An arginine on a loop of the target, the ChlI/MoxR AAA lid domain-containing protein from Pseudanabaena sp. ABRG5-3, places a positive charge at one end of a largely nonpolar, helical site. A 68-residue minibinder covers this site mainly with its first two helices.

Target sequence: MKLPDAVVESCVKLTKEFQVQGNRGDYVMALAARAYAALHGEKQVTHDHVRSVAAMALQHRVPKASQDNEVNWTNADSEKVASVLGLEPV

Starting binder sequence: SSHDEMVAGFEEALEELEREGDAELVDRFIMIPFMFANAAEEVGYHDLARKYRRVRRRAIRAFRRLQQ

Predicted structure:
């Protein structure tokens, strides 16, 4: 299954928006979206697949000193992902 | 085989992260095969889940090496 350029570009945008360190986070997210599509029997990787893996791939992007027992992923984070991907809010 | 191609893709990505010494991304990478192993079990793909768990164990070992 091929990774569409638009999906890769969206992963780059998401890693920038969430200030992910390093330059491999977008590549790993794109691979996760592809594997998610395959697991569900889909033939094309879409922005919905990227949205589905976003929380797992993007959480804990802040310095560990600022981490606490709070929720790592919020509704606002999900809305931000949808906005970047051009998807309707869930 | 499509599932095997996905697992192989994660193995290759891990090798690249290791080679570049990107310990932070290797640490974050661990969550991904964990998630896919669980998802594979939910749909009854037990052999696939086992393969993803193996990738996770390999990622944990890679992270430990990069911390030394």
């Amino acid at each position: 299954m091929k990774l569409p350029d638009a999906v890769v570009e969206s992963c780059v945008k998401l890693t920038k928006e969430f200030q992910v360190q390093g330059n491999r986070g977008d590549y790993v997210m794109a691979l996760a979206a592809r594997a998610y599509a395959a697991l569900h029997g889909e033939k094309q990787v879409t922005h919905d697949h990227v949205r589905s893996v976003a929380a797992m791939a993007l959480q804990h992007r802040v310095p560990k000193a600022s981490q606490d027992n709070e929720v790592n992923w919020t509704n606002a984070d999900s809305e931000k992902v949808a906005s970047v991907l051009g998807l309707e809010p869930v | 085989s499509s599932h095997d191609e996905m697992v192989a893709g994660f193995e290759e990505a891990l090798e690249e992260l290791e080679r570049e010494g990107d310990a932070e991304l290797v640490d974050r990478f661990i969550m991904i095969p964990f998630m896919f192993a669980n998802a594979a079990e939910e749909v009854g793909y037990h052999d696939l889940a086992r393969k993803y768990r193996r990738v996770r164990r390999r990622a944990i070992r890679a992270f430990r090496r990069l911390q030394q």

That arginine, target Arg24, forms a salt bridge with binder Glu20. Binder Phe10 and Phe36 lie over target Ala32 and Ala35, and target Leu39 marks the far end. All structures and binding effects here are computed, not measured. Each variant is made from the template, meaning the best binder so far.

## Variant 1: position 13

Ala13→Ile is predicted to be affinity-neutral, and the template stays as it is. In helix 1, the alanine rests against target Tyr27, while isoleucine also reaches target Val28. However, the binder shifts, and target Arg24 loses its salt bridge to binder Glu20 and its packing with binder Leu17 and Leu25. The gain and the losses may cancel.

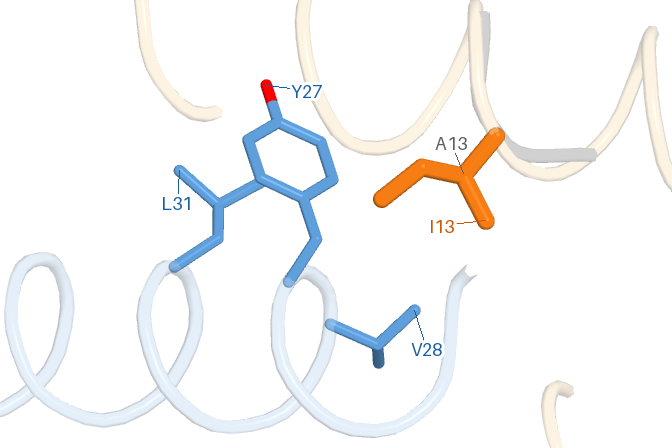
Ala13→Ile near target Tyr27, Val28 and Leu31, with the old binder laid onto the new pose, the old side chain gray, the new one orange and target residues blue. Dashes in these pictures mark polar contacts in a single prediction; the text counts only contacts that most of the models share.

## Variant 2: position 9

The Gly9→Ala variant is expected to bind far less avidly than the template. This helix 1 glycine only grazes target Leu31 and Arg34, and with alanine the binder has no reliable placement. Those faint contacts do not explain so large an effect from one methyl group.

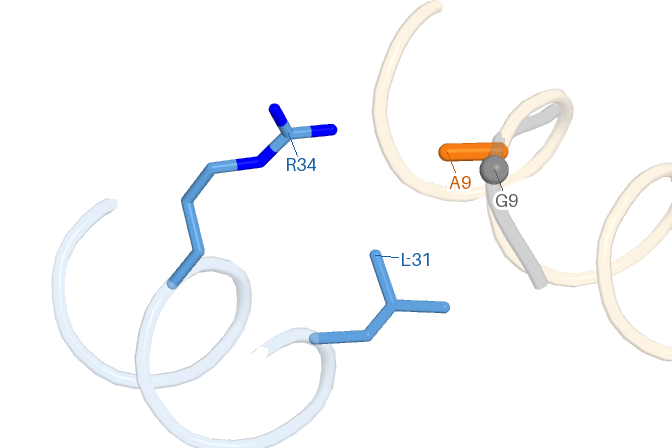
Gly9→Ala beside target Leu31 and Arg34.

## Variant 3: position 40

Relative to the template, Ala40→Leu makes the predicted interaction much weaker. The helix 2 alanine just brushes target Leu39, and the variant yields no dependable complex. Leucine may be too bulky here, either for the interface or for the binder's own fold.

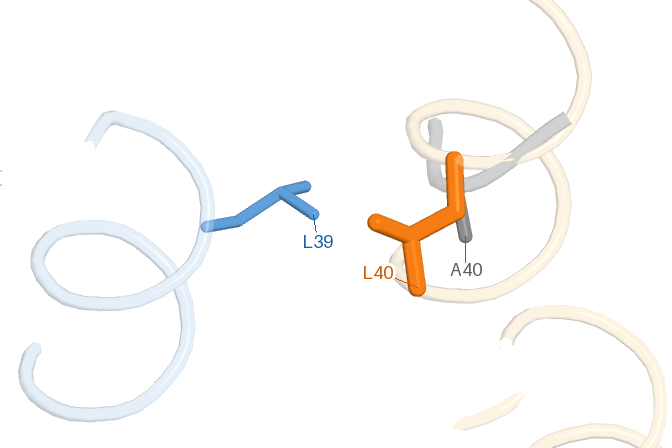
Ala40→Leu near target Leu39, with the variant laid onto the template's pose.

## Variant 4: position 36

Phe36→Val is computed to be affinity-reducing. From helix 2, the ring spans target Ala32, Ala35, Tyr36 and Leu39, whereas valine scarcely reaches Ala35 and Leu39. Binder Arg28, Ile32 and Met35 pick up contacts with target Val20, Ala57 and Val53, respectively, without making up the loss. The target's small alanines probably leave a space that takes a large side chain to fill.

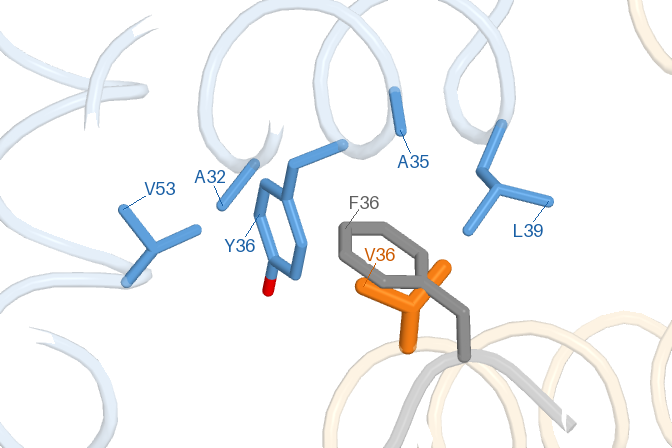
Phe36→Val among target Ala32, Ala35, Tyr36, Leu39 and Val53.

## Variant 5: positions 6, 27 and 32

The Met6→Leu + Asp27→Ala + Ile32→Val variant is predicted to bind less avidly than the template. In helix 1, leucine keeps methionine's contacts with target Arg34 and Ala35 but misses Ala38. In helix 2, position 27 gives up a faint contact with target Lys64, and position 32 moves from target Ala32 to Met56. Shorter side chains may loosen the packing, but no single edit can be blamed.

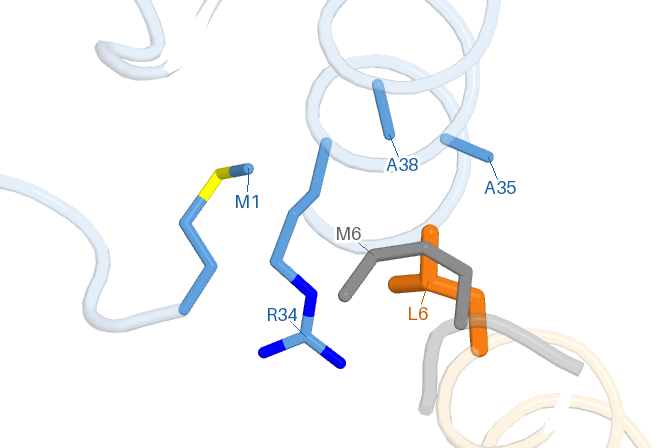
Met6→Leu beside target Arg34, Ala35 and Ala38.

## Variant 6: positions 20, 27 and 45

Glu20→Ile + Asp27→Glu + Tyr45→Arg makes the modelled interaction weaker than the template's. Isoleucine cannot keep the salt bridge and only skims target Asn23 and Arg24. The binder's loop tyrosine leans on target Leu39, while neither its arginine replacement nor Glu27 finds a steady partner. Binder Leu25 and Ile32 also lose packing. Giving up contacts at both ends of the site is a plausible cause.

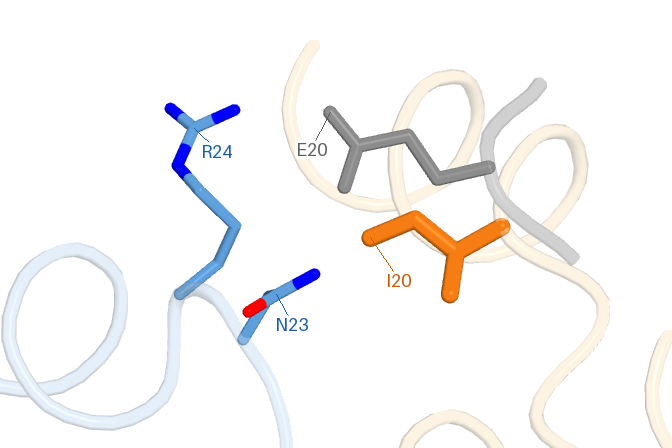
Glu20→Ile next to target Asn23 and Arg24.

## Variant 7: positions 6, 9 and 27

Met6→Leu + Gly9→Ala + Asp27→Ala is predicted to be affinity-enhancing and becomes the template. Binder Leu6 lies against target Arg34 and Ala35, Ala9 now meets target Leu31, and Ala27 reaches target Val62. Binder Arg28 gains hydrogen bonds to the backbone of target Ala57 and Gln59, although binder Phe10 and Ile32 leave target Ala32.

Each of these edits has already appeared in a variant that fares worse: Gly9→Ala alone, and the other two with Ile32→Val. Their effects seem to depend on context. Positions 6 and 9 are about one helical turn apart, so leucine may help accommodate the new methyl group.

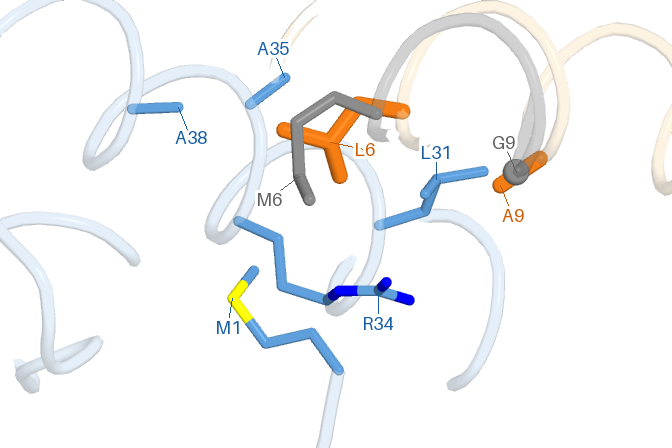
Met6→Leu + Gly9→Ala facing target Leu31, Arg34, Ala35 and Ala38.

## Variant 8: positions 6, 31 and 36

The Leu6→Phe + Met31→His + Phe36→Ala variant is expected to bind far less avidly than the template, and no convincing complex emerges. The edits put a bulky ring by target Arg34 and Ala35, a more polar residue where methionine covers target Met56 and Pro63, and a mere methyl in place of the broad Phe36 ring. Losing that ring is already costly in variant 4, though all three edits may contribute.

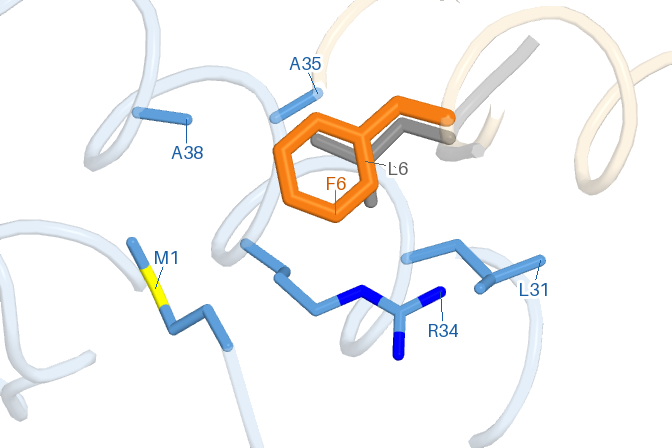
Leu6→Phe near target Leu31, Arg34, Ala35 and Ala38.

## Variant 9: positions 9, 24 and 52

Relative to the template, Ala9→Leu + Glu24→Asp + Tyr52→Phe makes the computed interaction much weaker, leaving the binder's position uncertain. Leucine may not fit where alanine meets target Leu31. Aspartate, one carbon shorter than glutamate, may fail to keep the hydrogen bond from helix 2 to the backbone of target Gln21. Binder Tyr52, in helix 3, has only a glancing contact with target Ala35.

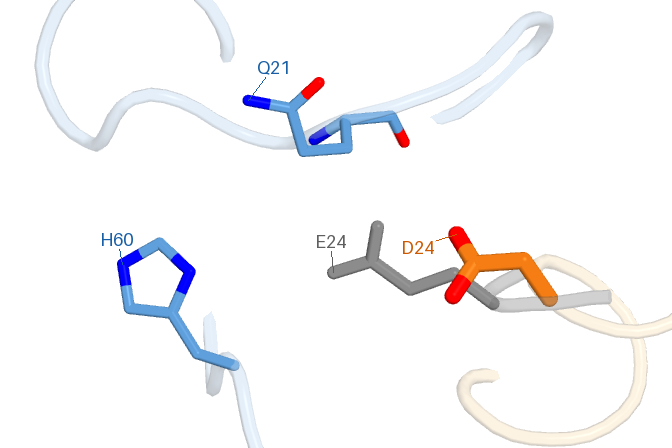
Glu24→Asp with target Gln21 and His60.

## Variant 10: position 39

Ala39→Ser is modelled as affinity-neutral and is not carried forward. Either residue at this helix 2 position makes only marginal contact with target Leu39. A small hydroxyl at the rim of the interface appears to be tolerated without adding anything.

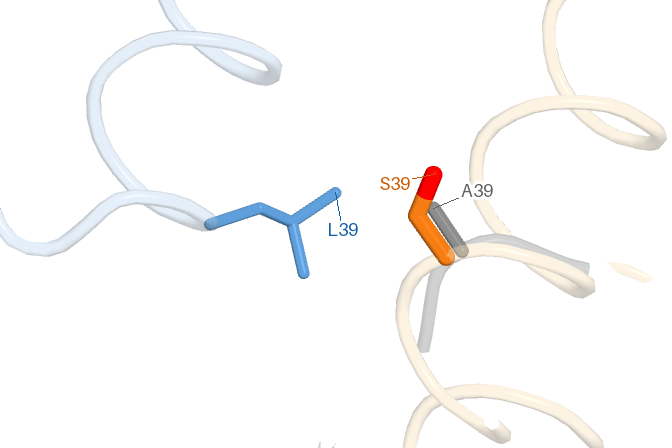
Binder Ala39→Ser beside target Leu39.

## Variant 11: positions 16, 28 and 39

The Glu16→Tyr + Arg28→Tyr + Ala39→Val variant is predicted to bind far less avidly than the template and cannot be placed with confidence. In the template, binder Glu16 forms a salt bridge with target Arg24, and binder Arg28 hydrogen-bonds to the backbone of target Ala57 and Gln59. Neutral, rigid tyrosines are unlikely to reproduce either arrangement, and valine adds bulk near target Leu39.

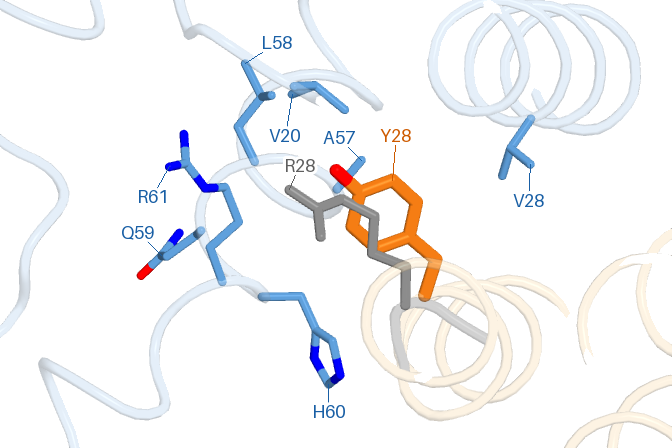
Arg28→Tyr near target Val20, Ala57, Gln59 and His60.

## Variant 12: position 29

Phe29→Met makes the predicted interaction stronger, and this variant becomes the template. The helix 2 phenylalanine presses against target Val28, while methionine touches it only lightly, so the contacts do not explain the gain. A flexible side chain may let the neighbouring helices settle more comfortably.

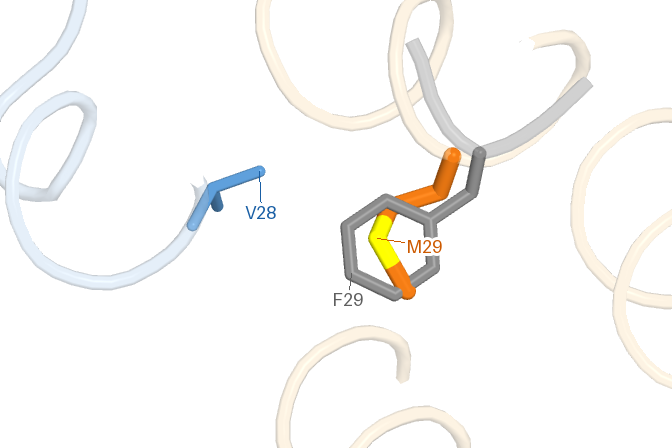
Phe29→Met beside target Val28.

## Variant 13: positions 10, 36 and 48

Phe10→Gln + Phe36→Tyr + Leu48→Phe is computed to be strongly affinity-reducing, with no trustworthy bound structure. In the template, Phe10 covers target Leu31 and Ala35, and Phe36 covers target Ala32, Ala35 and Tyr36. An amide and a hydroxyl would probably be costly to bury on this nonpolar patch. The third edit enlarges a helix 3 residue that hardly reaches target Leu39, and its share is unknown.

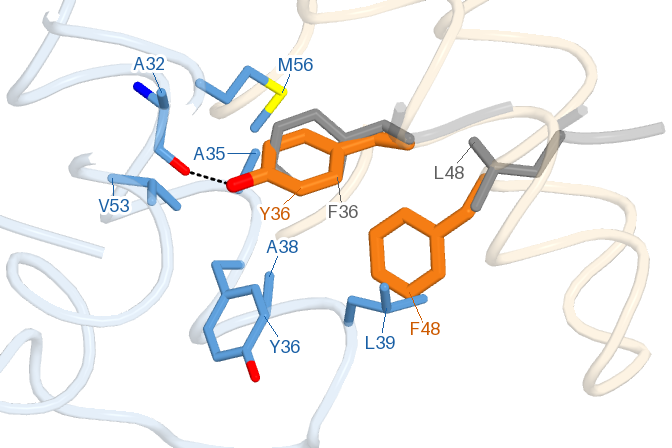
Phe36→Tyr + Leu48→Phe around target Ala32, Ala35, Tyr36 and Leu39.

## Variant 14: positions 2, 3 and 24

The Ser2→Arg + His3→Trp + Glu24→Leu variant is expected to bind far less avidly than the template and finds no well-defined orientation. At the start of helix 1, Ser2 grazes target Ala38 and His3 sits against target Ala38 and Leu39, so two larger residues may crowd this end. Leucine also removes a polar neighbour of target Gln21. Both variants that replace binder Glu24 fare poorly, but neither isolates that edit.

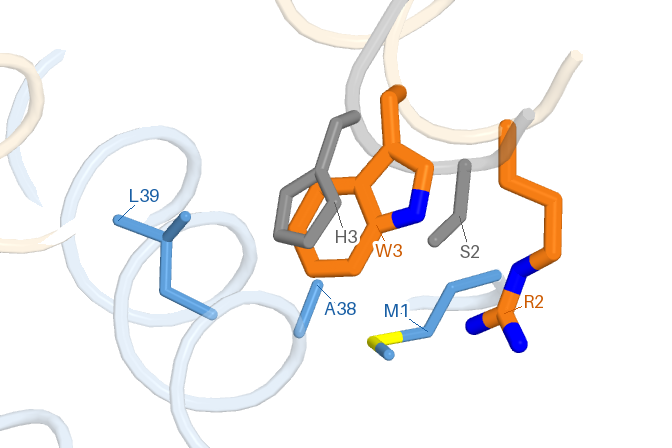
Ser2→Arg + His3→Trp near target Met1, Ala38 and Leu39.

## Variant 15: positions 3, 25 and 27

Relative to the template, His3→Asn + Leu25→Thr + Ala27→Val makes the modelled interaction stronger, and all three edits are carried forward. Asn3 stays against target Ala38 and hydrogen-bonds to the backbone of target Leu39. In helix 2, Leu25 offers only packing, with target Gly22, Arg24 and Gly25. Thr25 instead hydrogen-bonds to the backbone of target Asn23 and Arg24 while touching Arg24 and Val28.

Binder Asp22 also gains a contact with target Gly22 and a hydrogen bond to the Asn23 backbone. Binder position 27 has no steady partner before or after. Short polar side chains seem to suit the target's exposed backbone, although the credit belongs to the combination.

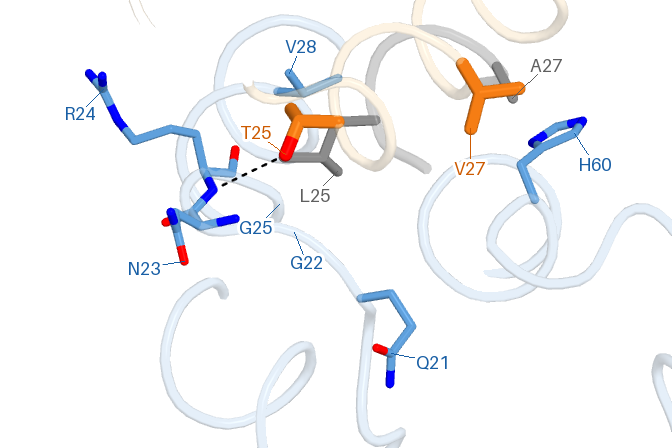
Leu25→Thr + Ala27→Val with target Gly22, Asn23, Arg24, Gly25 and Val28.

## Variant 16: positions 27, 32 and 48

Val27→Thr + Ile32→Asp + Leu48→Tyr is predicted to be strongly affinity-reducing and gives no reliable complex. Binder Ile32 nestles against target Met56 and Ala57, whereas Val27 and Leu48 make little or no target contact. Burying a carboxylate in place of isoleucine is the likeliest problem, though the other edits could disturb the binder itself.

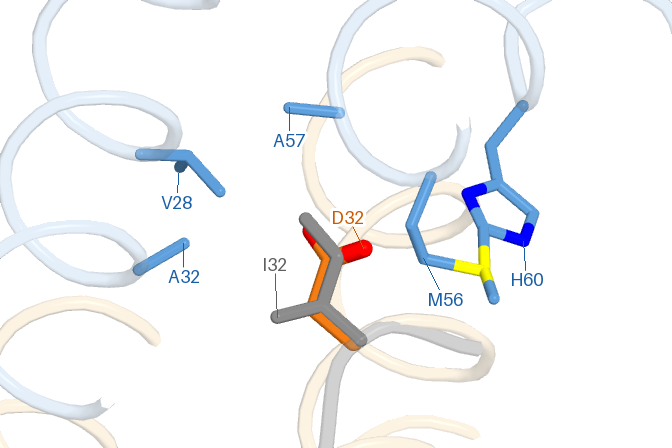
Ile32→Asp near target Ala32, Met56 and Ala57, with the variant laid onto the template's pose.

## Variant 17: positions 16, 20 and 32

The Glu16→Arg + Glu20→Arg + Ile32→Val variant is expected to bind far less avidly than the template. There, Glu16 hydrogen-bonds to target Tyr27 and Glu20 pairs with target Arg24. The edits replace both interactions with positive charges close to that arginine, and binder Asp22 and Thr25 lose some contacts. Repulsion probably accounts for much of the drop, but position 32 also trades target Met56 for Ala32.

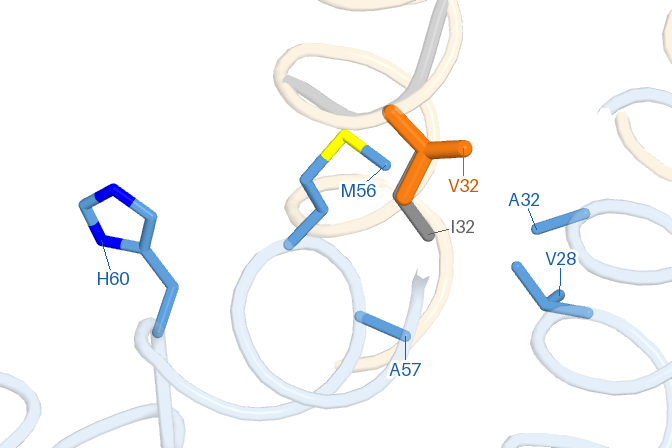
Ile32→Val among target Val28, Ala32, Met56 and Ala57.

## Variant 18: position 32

Ile32→Leu makes the predicted interaction weaker than the template's. Leucine keeps target Met56 but exchanges Ala57 for Ala32, and binder Thr25 loses its hydrogen bonds to the backbone of target Asn23 and Arg24. The two side chains are isomers, so shape appears to matter, perhaps by setting how helix 2 sits against the target loop.

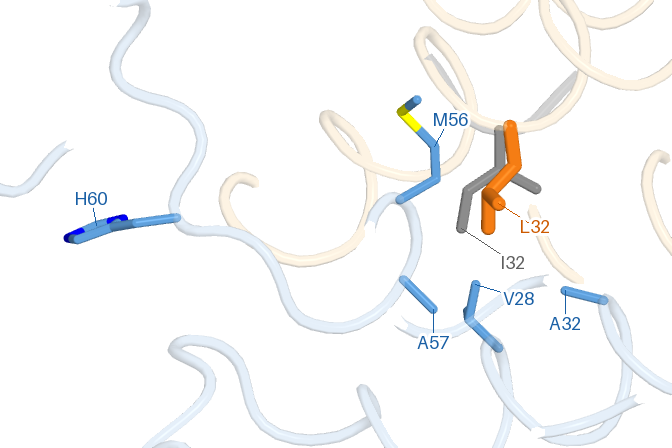
Ile32→Leu among target Val28, Ala32, Met56 and Ala57.

## The final design and what the target wants

Variant 15 is the overall best, with a confidently modelled interface and far stronger predicted binding than the starting design. It carries His3→Asn + Met6→Leu + Gly9→Ala + Leu25→Thr + Asp27→Val + Phe29→Met.

Final binder sequence: SSNDELVAAFEEALEELEREGDAETVVRMIMIPFMFANAAEEVGYHDLARKYRRVRRRAIRAFRRLQQ

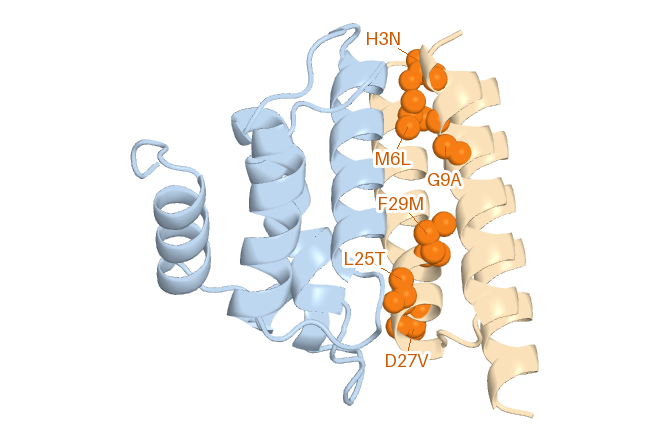
The final complex, with the target pale blue, the binder pale orange and side chains that differ from the start as orange spheres.

The predictions favor a nonpolar centre. Binder Phe10 and Phe36 cover the target helix around Ala35, flanked by Leu6. Binder Met29 meets target Val28 and is preferred to phenylalanine. Binder Met31, Ile32 and Met35 gather on target Met56, with isoleucine preferred to leucine.

At the edges, they favor matched polar groups. Binder Glu20 pairs with target Arg24, and Glu16 with target Tyr27. Binder Asp22 and Thr25 hydrogen-bond to the backbone of the arginine's loop, while Asn3 and Arg28 reach the target backbone at Leu39 and Ala57. Support for these choices comes from contacts and combined edits.

The predictions argue against shrinking binder Phe36 or placing leucine at position 40, and they accept alanine at position 9 only alongside other edits. With less certainty about individual edits, they also disfavor bulk at the start of helix 1, polar or charged groups in the nonpolar centre, and positive charge beside target Arg24.